# Fitting a nanobody to a Pseudonocardiaceae DUF6292 protein

The site on this DUF6292 domain-containing protein from Pseudonocardiaceae mixes aromatic and aliphatic side chains with acids and an arginine. Burying nonpolar surface is generally favorable, but burying a charge without a partner is costly, so a binder has to cover one kind of residue while accommodating the other.

Target, possibly one domain of the protein: METVRNTKAERGLDRYVAMITDGLGVTETPSYTDVTSPAIAYIELAEPFPLFPNRPAALLWDETFGWAAAIEAASGRDWVMVAYLGMAVLPHPDMVVAFARRLQRGNHVDGPFPPHLTACDDLAYRLAAYAPSQH

Starting nanobody (VHH): QVKLQQSGGGLVQPGGSLRLSCAASESVTRLQTMGWYRQAPGNQRELVATISRGGRTYYADSVKGRFTISRDNAKNTVYLQMNNLEPGDTAVYYCNLNLFLGIYNNEDYWGQGTQVTVSS

Predicted complex (target, then binder):
């Protein structure tokens, strides 16, 4: 069991998320990453999805389900998953951007079903590959 | 392991004001919602107000216009300003923090409770 997280994996997840926010043009909205167990991330979106125009929207990520699109529940208390990207836990940033764009254009996918993804035993190593060079 | 320390509360006359505070033991930068709940004797705990990390607020109808929730992220603290208090506001008030720990994984943390009593 990996109980130690390294700084390179943390920087890698930050860079990975930054590539997505850059692609979406949402670098001024809050985002968050954490590589503790379980590893998670989220990106708050500047505008609601057209299918849910009165609910704040976000992209959520974790090491089990990969990326999901979510909306804030009416009570302001919970997030409701409205779509999953699927395919992989750590897909290329362009795939995540394309996923968000489809939802932003109002292209609805059939109901949200949590994916069965292959566990990523080397997630810390794969995240570290995104870490920026020192110079 | 986040701990929530509440302060404020007490006895006030109808029409009075109180300010409740709730400080988290650690910096909480994750996606989260903080809020206040209350429980009067013989009743279920009820939601009073919530505030998201981004500042979006929700209020129960019974307190709307009289209570204001706010947060200071630098101090890891949430506040409830309660104005024009009524006897029906008498309850133990609990601070809540709900953390996003993953898809289908959330965790609630509760403060110790603060008594608010509104009586003549």
């Amino acid at each position: 069991m990996e109980t130690v997280r390294n700084t390179k994996a943390e920087r890698g997840l930050d860079r990975y998320v930054a590539m997505i926010t850059d692609g979406l043009g949402v670098t001024e909205t809050p985002s968050y990453t954490d590589v503790t167990s379980p590893a998670i991330a989220y990106i708050e979106l500047a505008e609601p999805f057209p299918l849910f125009p009165n609910r704040p929207a976000a992209l959520l990520w974790d090491e089990t389900f990969g990326w999901a699109a979510a909306i804030e529940a009416a009570s302001g208390r919970d997030w409701v998953m409205v779509a999953y990207l699927g395919m992989a836990v750590l897909p290329h940033p362009d795939m995540v951007v394309a996923f968000a764009r489809r939802l932003q254009r109002g292209n609805h996918v059939d109901g949200p079903f949590p994916p069965h993804l292959t566990a990523c035993d080397d997630l810390a190593y794969r995240l570290a590959a995104y870490a920026p060079s020192q110079h | 392991q986040v701990k929530l320390q509440q302060s404020g509360g007490g006895l006030v006359q109808p029409g009075g004001s109180l300010r409740l505070s709730c400080a988290a033991s650690e910096s909480v930068t994750r996606l989260q919602t903080m809020g206040w709940y209350r429980q009067a004797p013989g009743n279920q705990r009820e939601l009073v107000a919530t505030i998201s990390r981004g500042g979006r607020t929700y209020y129960a109808d019974s307190v709307k216009g009289r209570f204001t929730i706010s947060r200071d992220n630098a101090k890891n603290t949430v506040y409830l300003q309660m104005n024009n208090l009524e006897p029906g506001d008498t309850a133990v008030y609990y601070c809540n923090l709900n953390l996003f720990l993953g898809i289908y994984n959330n965790e609630d943390y509760w403060g110790q409770g603060t008594q608010v009593t509104v009586s003549s």

All structures here are computer models, and the binding effects are predicted from their interfaces rather than measured. Numbering is sequential along each chain and follows no antibody scheme. Edits are always in the binder.

At the start, the binder's CDR1 lies by target Y32, D34 and Y42, and CDR2 reaches target P56, E72 and S75. CDR3 covers a nonpolar patch including target L60, F65 and M81, and also pairs with target R77.

## 1. G54F

G54F is evaluated for its effect on binding, and the predicted call is favorable. Glycine at this CDR2 position makes no consistent contact, whereas phenylalanine lies against target P30 and Y42. Proline and tyrosine both suit an aromatic ring, so newly buried surface is the likely benefit. Binder L31 also gains a hydrogen bond to target Y32, and binder T50 and Y58 to the target backbone. This becomes the current lead.

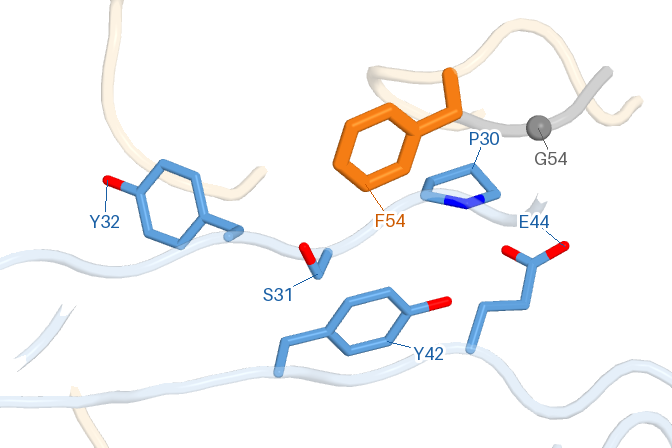
G54F near target P30 and Y42, with the old side chain gray, the new one orange and target residues blue. The close-ups each come from a single predicted structure, whose polar contacts are dashed; the discussion ignores those that don't recur across predictions.

## 2. S52H

S52H on the target: probably a wash for predicted binding. The CDR2 serine has no steady partner, and histidine reaches target Y42. Burying a polar imidazole may cost about what the contact earns. The lead is unchanged.

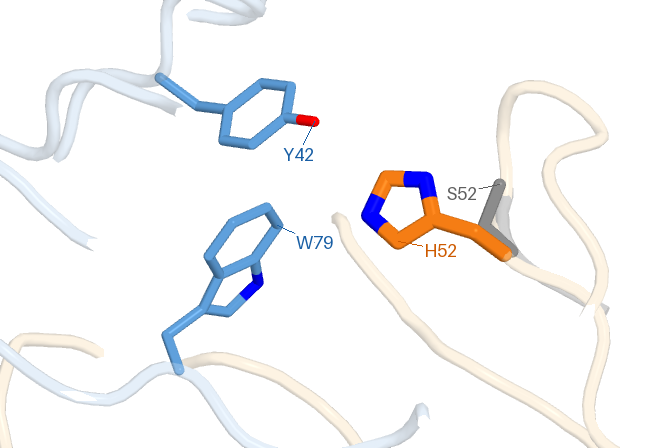
S52H beside target Y42 and W79.

## 3. T33V, T50L, F54L, Y104F

Let's talk about T33V, T50L, F54L and Y104F. Together they are predicted to hurt binding badly, with no reliable docking. Binder T50 loses the hydroxyl that bonds to target G76's backbone, Y104 loses the one that bonds to target Y84, and position 54 loses its ring. Binder T33 only grazes the target in the lead. The blame can't be divided, and none of the edits is kept.

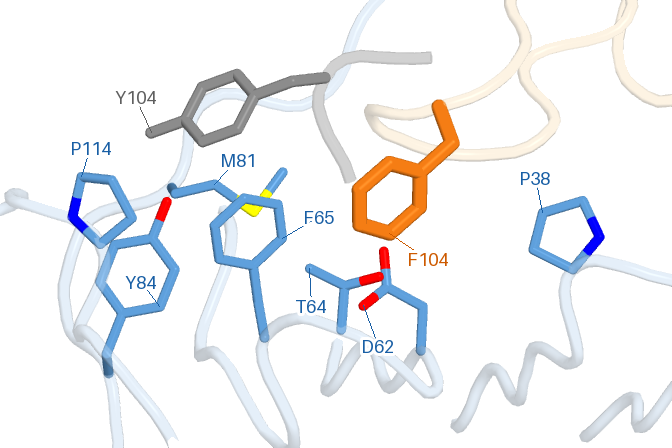
Y104F near target F65, Y84 and P114, overlaid on the lead's pose.

## 4. T50Q, G102W

If T50Q and G102W go ahead, the current lead is expected to remain by far the better binder. The variant finds no convincing placement. Glutamine may be too long to reproduce binder T50's bond to target G76. In CDR3, G102 skims target I40 and D62, where tryptophan could crowd the interface or restrict the loop's bend. Both edits are dropped.

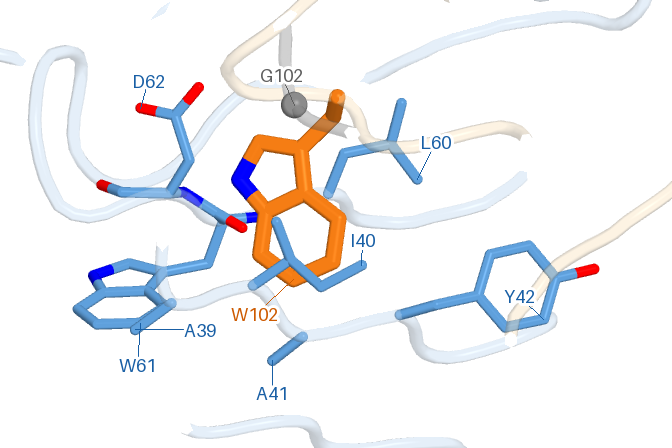
G102W near target I40 and D62, overlaid on the lead's pose.

## 5. D108L

After D108L, predicted binding remains comparable. The CDR3 aspartate forms a salt bridge with target R77, and leucine rests against that arginine instead, while binder N98 gains a hydrogen bond to target D78. Arginine has a hydrocarbon stem as well as a charged tip, which may make the trade even. The lead keeps D108.

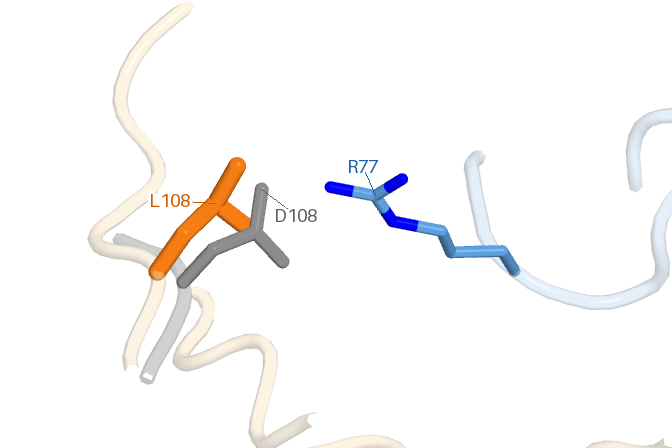
D108L beside target R77.

## 6. T29R, F54Q, N98Y, F100Y

For T29R, F54Q, N98Y and F100Y together, the computed call on binding is unfavorable. Binder Q54 still meets target P30 but loses Y42, and the hydrogen bonds that arrived with F54 disappear. Binder R29 gains a backbone bond to target Y32, Y98 engages target R77 and D78, and Y100 stays on target I40 and L60. Losing the ring at 54 plausibly outweighs the additions, though it isn't isolated here. The set is discarded.

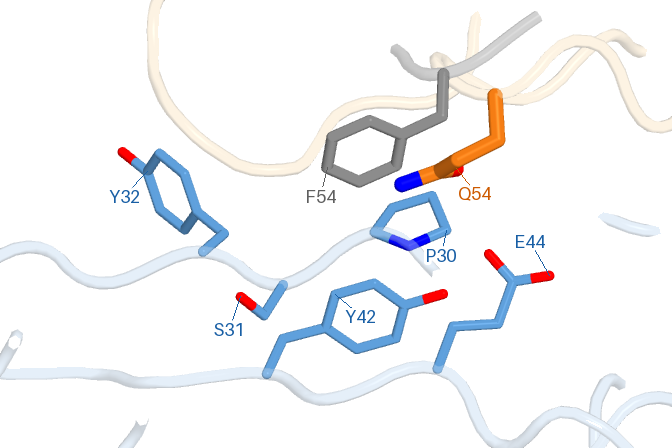
F54Q near target P30 and Y42.

## 7. R56K, L101M, I103Y, Y104F

R56K, L101M, I103Y and Y104F on the target: a probable impairment of modelled binding. In the lead, binder R56 bridges target E44 and E72 and leans on P56. Lysine, lacking arginine's broad guanidinium, holds only E72. Binder F104 gives up the hydrogen bond to target Y84.

Meanwhile binder M101 reaches target P38, and Y103 adds target A68 and Y84, plus hydrogen bonds to the backbone of F65 and G66. Extra contacts evidently don't guarantee a better prediction, and the lead stands.

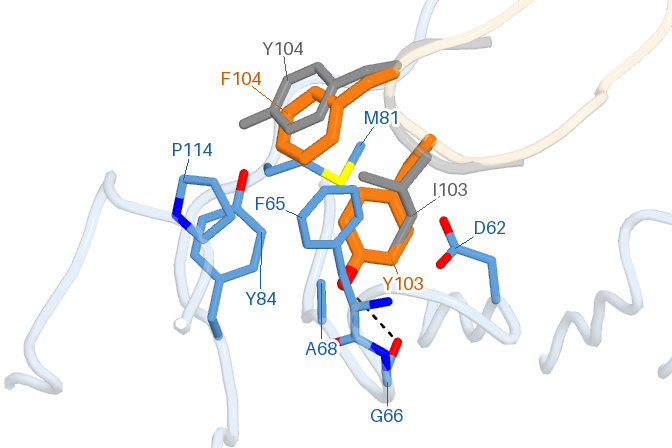
I103Y and Y104F near target D62, F65 and Y84.

## 8. L31E, T33I, F54S, N98D

Next, consider L31E, T33I, F54S and N98D. They are predicted to hurt binding severely, leaving no dependable model of the complex. Binder L31 and F54 together cover target P30, Y32 and Y42, and an acid and a small alcohol seem poor replacements on that ring-rich surface. Binder T33 and N98 only brush target R77, so their part is unclear. Nothing is carried forward.

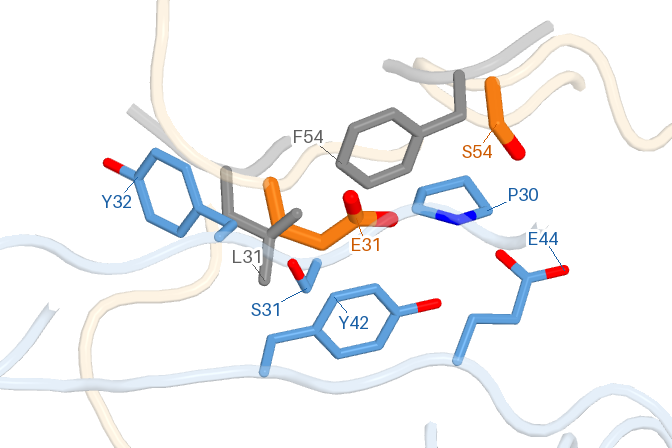
L31E and F54S near target P30, Y32 and Y42.

## 9. R30Y, R56L, N96R, G102Q

With R30Y, R56L, N96R and G102Q, the current lead should stay well ahead in predicted binding. No credible pose emerges. The edits remove the binder arginines that pair with target D34, E44 and E72, put a positive charge near target R77, and give position 102 a side chain. Poor charge matching is a reasonable guess at the cause. The lead is retained.

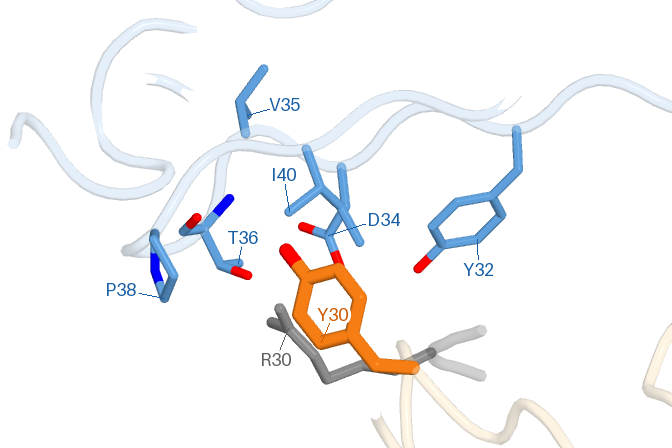
R30Y near target D34 and T36, overlaid on the lead's pose.

## 10. R53I, I103L, Y104F, D108E

After R53I, I103L, Y104F and D108E, predicted binding improves. Binder L103 keeps isoleucine's contacts with target L60, D62, F65 and M81, including the backbone bond to D62, and adds W61, A68 and Y84. Leucine branches farther from the backbone and may fit this pocket better.

Binder F104 stays against target F65, Y84 and P114 without its hydroxyl, E108 preserves the bridge to target R77, and I53 gives up arginine's contact with target Y32. No edit can be credited alone, and all four enter the new lead.

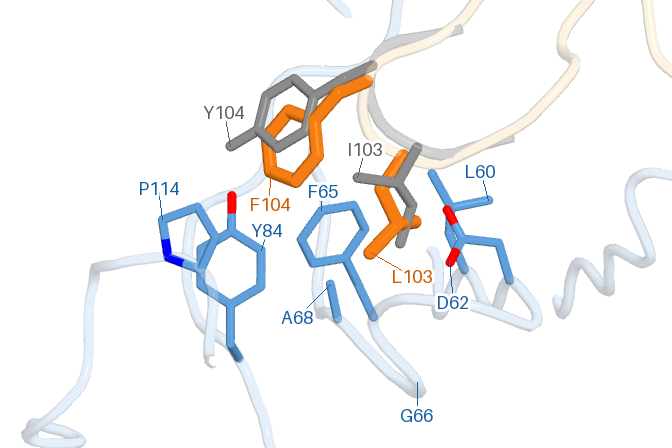
I103L and Y104F near target L60, F65 and Y84.

## 11. F104L

The predicted call on F104L is neutral for binding. Leucine retains target F65 and P114 but no longer reaches Y84. A sizeable nonpolar side chain appears sufficient here, even without a ring. The lead keeps F104.

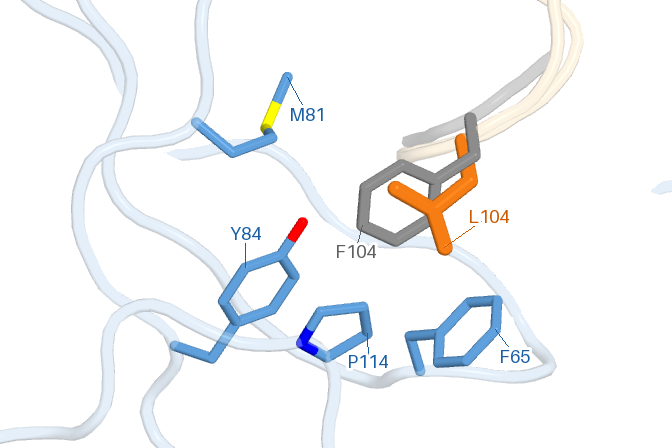
F104L near target F65, Y84 and P114.

## 12. T33S, G102Y

T33S and G102Y on the target: likely a loss in predicted binding. Binder S33 stays against target R77 and adds a bond to its backbone, while Y102 reaches target P38. However, binder L31 loses its bond to target Y32, F54 leaves target P30, and framework L47 leaves target S75. Bulk at 102 may shift the whole nanobody. Neither edit is kept.

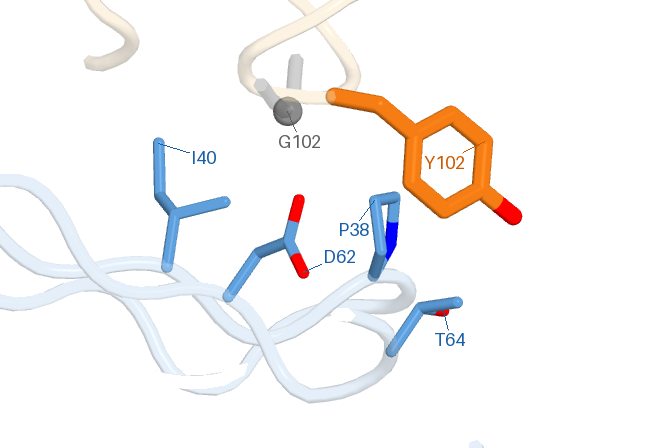
G102Y near target P38, I40 and D62.

## 13. R30Y, L31I, T33A, G102L

Now take R30Y, L31I, T33A and G102L. They are expected to hurt binding greatly, and the model can't place the binder with confidence. Tyrosine cannot replace binder R30's salt bridge to target D34, isoleucine reshapes the side chain against target Y32 and Y42, and alanine offers less to target R77. Glycine 102 is also replaced again. Any of these could contribute, and the lead stays.

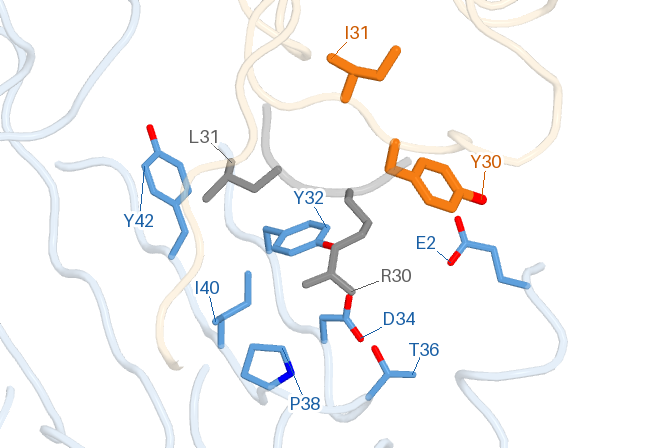
R30Y and L31I near target Y32, D34 and Y42, overlaid on the lead's pose.

## 14. N98V, L101R

If N98V and L101R go ahead, the current lead is predicted to be outperformed as a binder. In CDR3, N98 hydrogen-bonds to target D78 and the backbone of R77, whereas valine simply nestles against R77. Binder L101 hardly reaches target P38, but the longer arginine lies against it, with no salt bridge seen. Nonpolar contact may be worth more here than hydrogen bonds that compete with water. The pair, not tested separately, goes into the new lead.

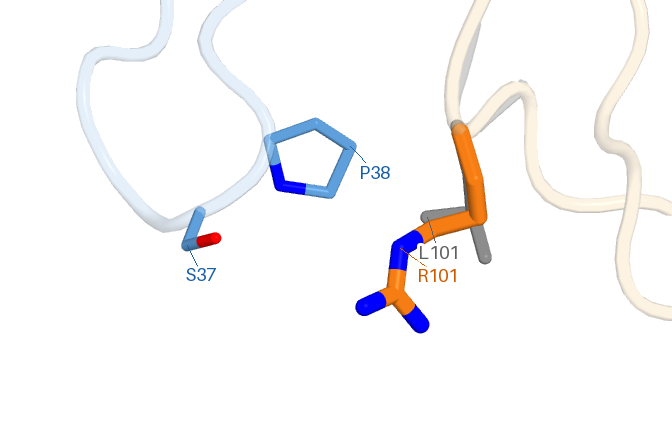
L101R beside target S37 and P38.

## 15. T29M, R56H

After T29M and R56H, predicted binding deteriorates sharply. Binder H56 still touches target P56 but, being shorter and mostly uncharged, loses the bridges to target E44 and E72. Binder M29 finds no steady partner where threonine grazed target Y32. CDR1 also loses R30's bridge to target D34 and L31's bond to target Y32. The missing charge at 56 is the likelier cause, and both edits are dropped.

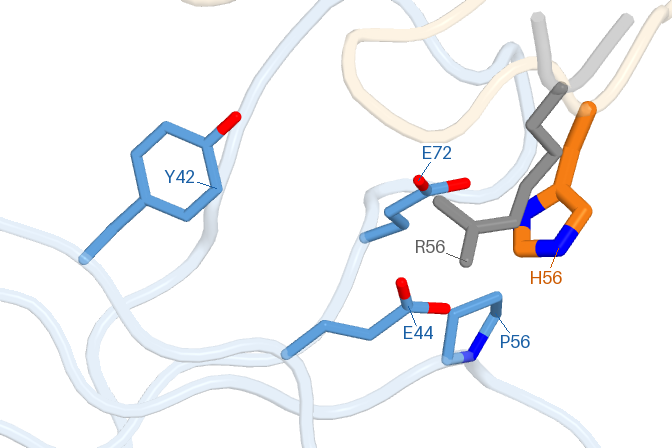
R56H near target E44, P56 and E72.

## 16. R56F, F100W

For R56F with F100W, the computed call on binding is strongly unfavorable. Binder W100 keeps target I40 and L60 and adds W79. Binder F56 keeps target P56 but cannot pair with the glutamates, and the same CDR1 links to target D34 and Y32 disappear. The resemblance to design 15 points toward position 56, leaving tryptophan's own effect unknown. The lead is unchanged.

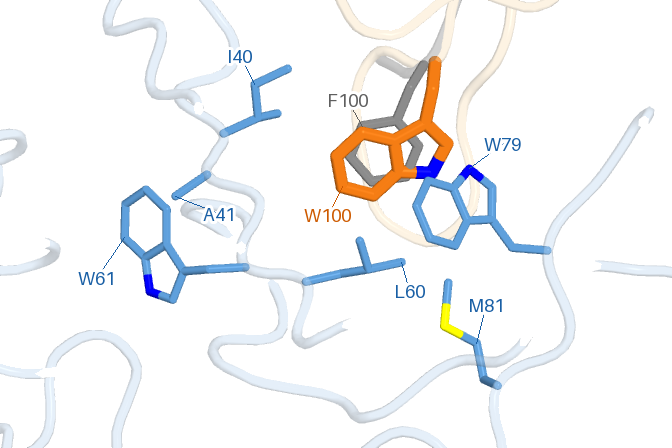
F100W near target I40, L60 and W79.

## 17. L31I, F100Y, L103K, F104V

L31I, F100Y, L103K and F104V on the target: a probable large impairment of modelled binding, with no trustworthy pose. Lysine puts a charge where binder L103 sits among target L60, W61, F65 and M81, a burial cost that nearby D62 may not repay. Valine shortens the neighboring side chain, Y100 brings a hydroxyl toward target I40 and L60, and I31 alters the fit against target Y32 and Y42. None is adopted.

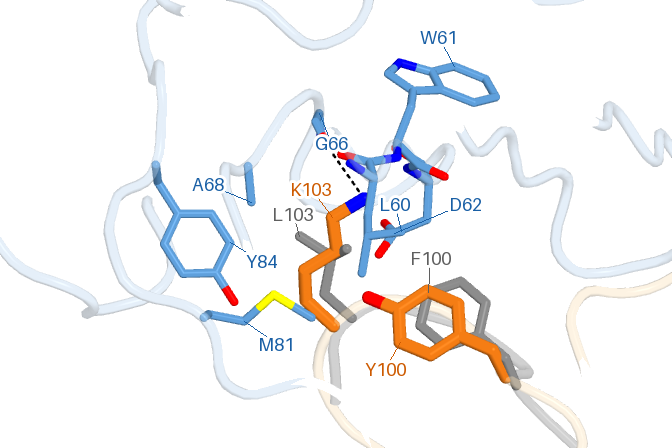
L103K and F100Y near target L60, W61 and M81.

## 18. F100T, L103E, F104Y, E108Y

Let's look at F100T, L103E, F104Y and E108Y. They are predicted to hurt binding heavily. Binder T100 scarcely reaches target I40 and L60. Binder E103 keeps the backbone bond to target D62 but brings like charges together and loses target W61, A68 and Y84. Binder Y108 forfeits the bridge to target R77. Restoring the hydrogen bond from position 104 to target Y84 apparently can't compensate, so the lead stands.

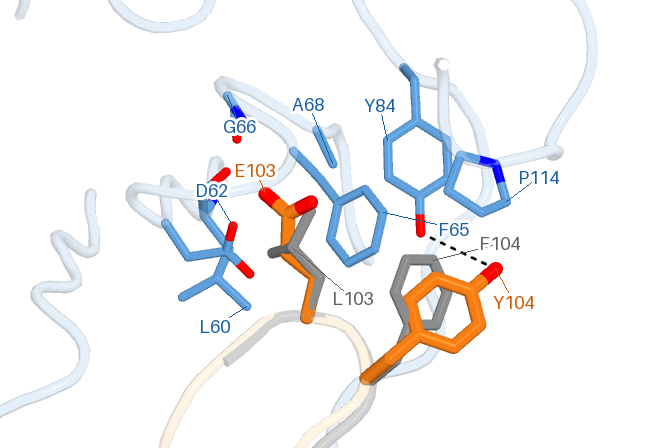
L103E and F104Y near target D62, F65 and Y84.

## What this target wants

The best overall is design 14, carrying R53I, G54F, N98V, L101R, I103L, Y104F and D108E. It is predicted to bind far better than the start, with moderate confidence in the modelled interface.

Final nanobody: QVKLQQSGGGLVQPGGSLRLSCAASESVTRLQTMGWYRQAPGNQRELVATISIFGRTYYADSVKGRFTISRDNAKNTVYLQMNNLEPGDTAVYYCNLVLFRGLFNNEEYWGQGTQVTVSS

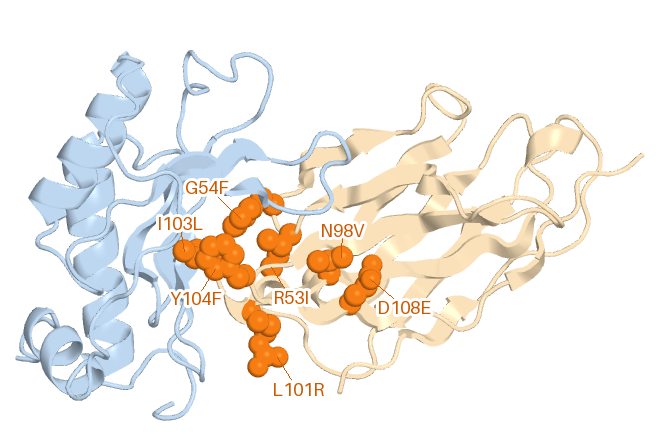
The whole final complex, with the target pale blue, the binder pale orange and side chains that differ from the start as orange spheres.

The predictions favor a nonpolar CDR3 core: binder F100 on target I40 and L60, leucine at 103 in the pocket around target F65 and M81, and phenylalanine or leucine at 104 by target F65 and P114. They also favor binder L31 and an aromatic ring at 54 over target P30, Y32 and Y42. G54F is the only gain traced to a single edit.

Around these patches, the models prefer arginines at binder 30 and 56, facing target D34 and the E44/E72 pair. Target R77 seems more accommodating, accepting an acid or leucine at binder 108 and valine at 98. Binder R101 against target P38 is also part of the favored design.

The predictions argue against replacing R30 or R56, putting a charge at 31 or 103, shrinking 54 or 100, and adding a side chain at G102. Those warnings all come from combined edits, so each is a pattern and not an isolated effect.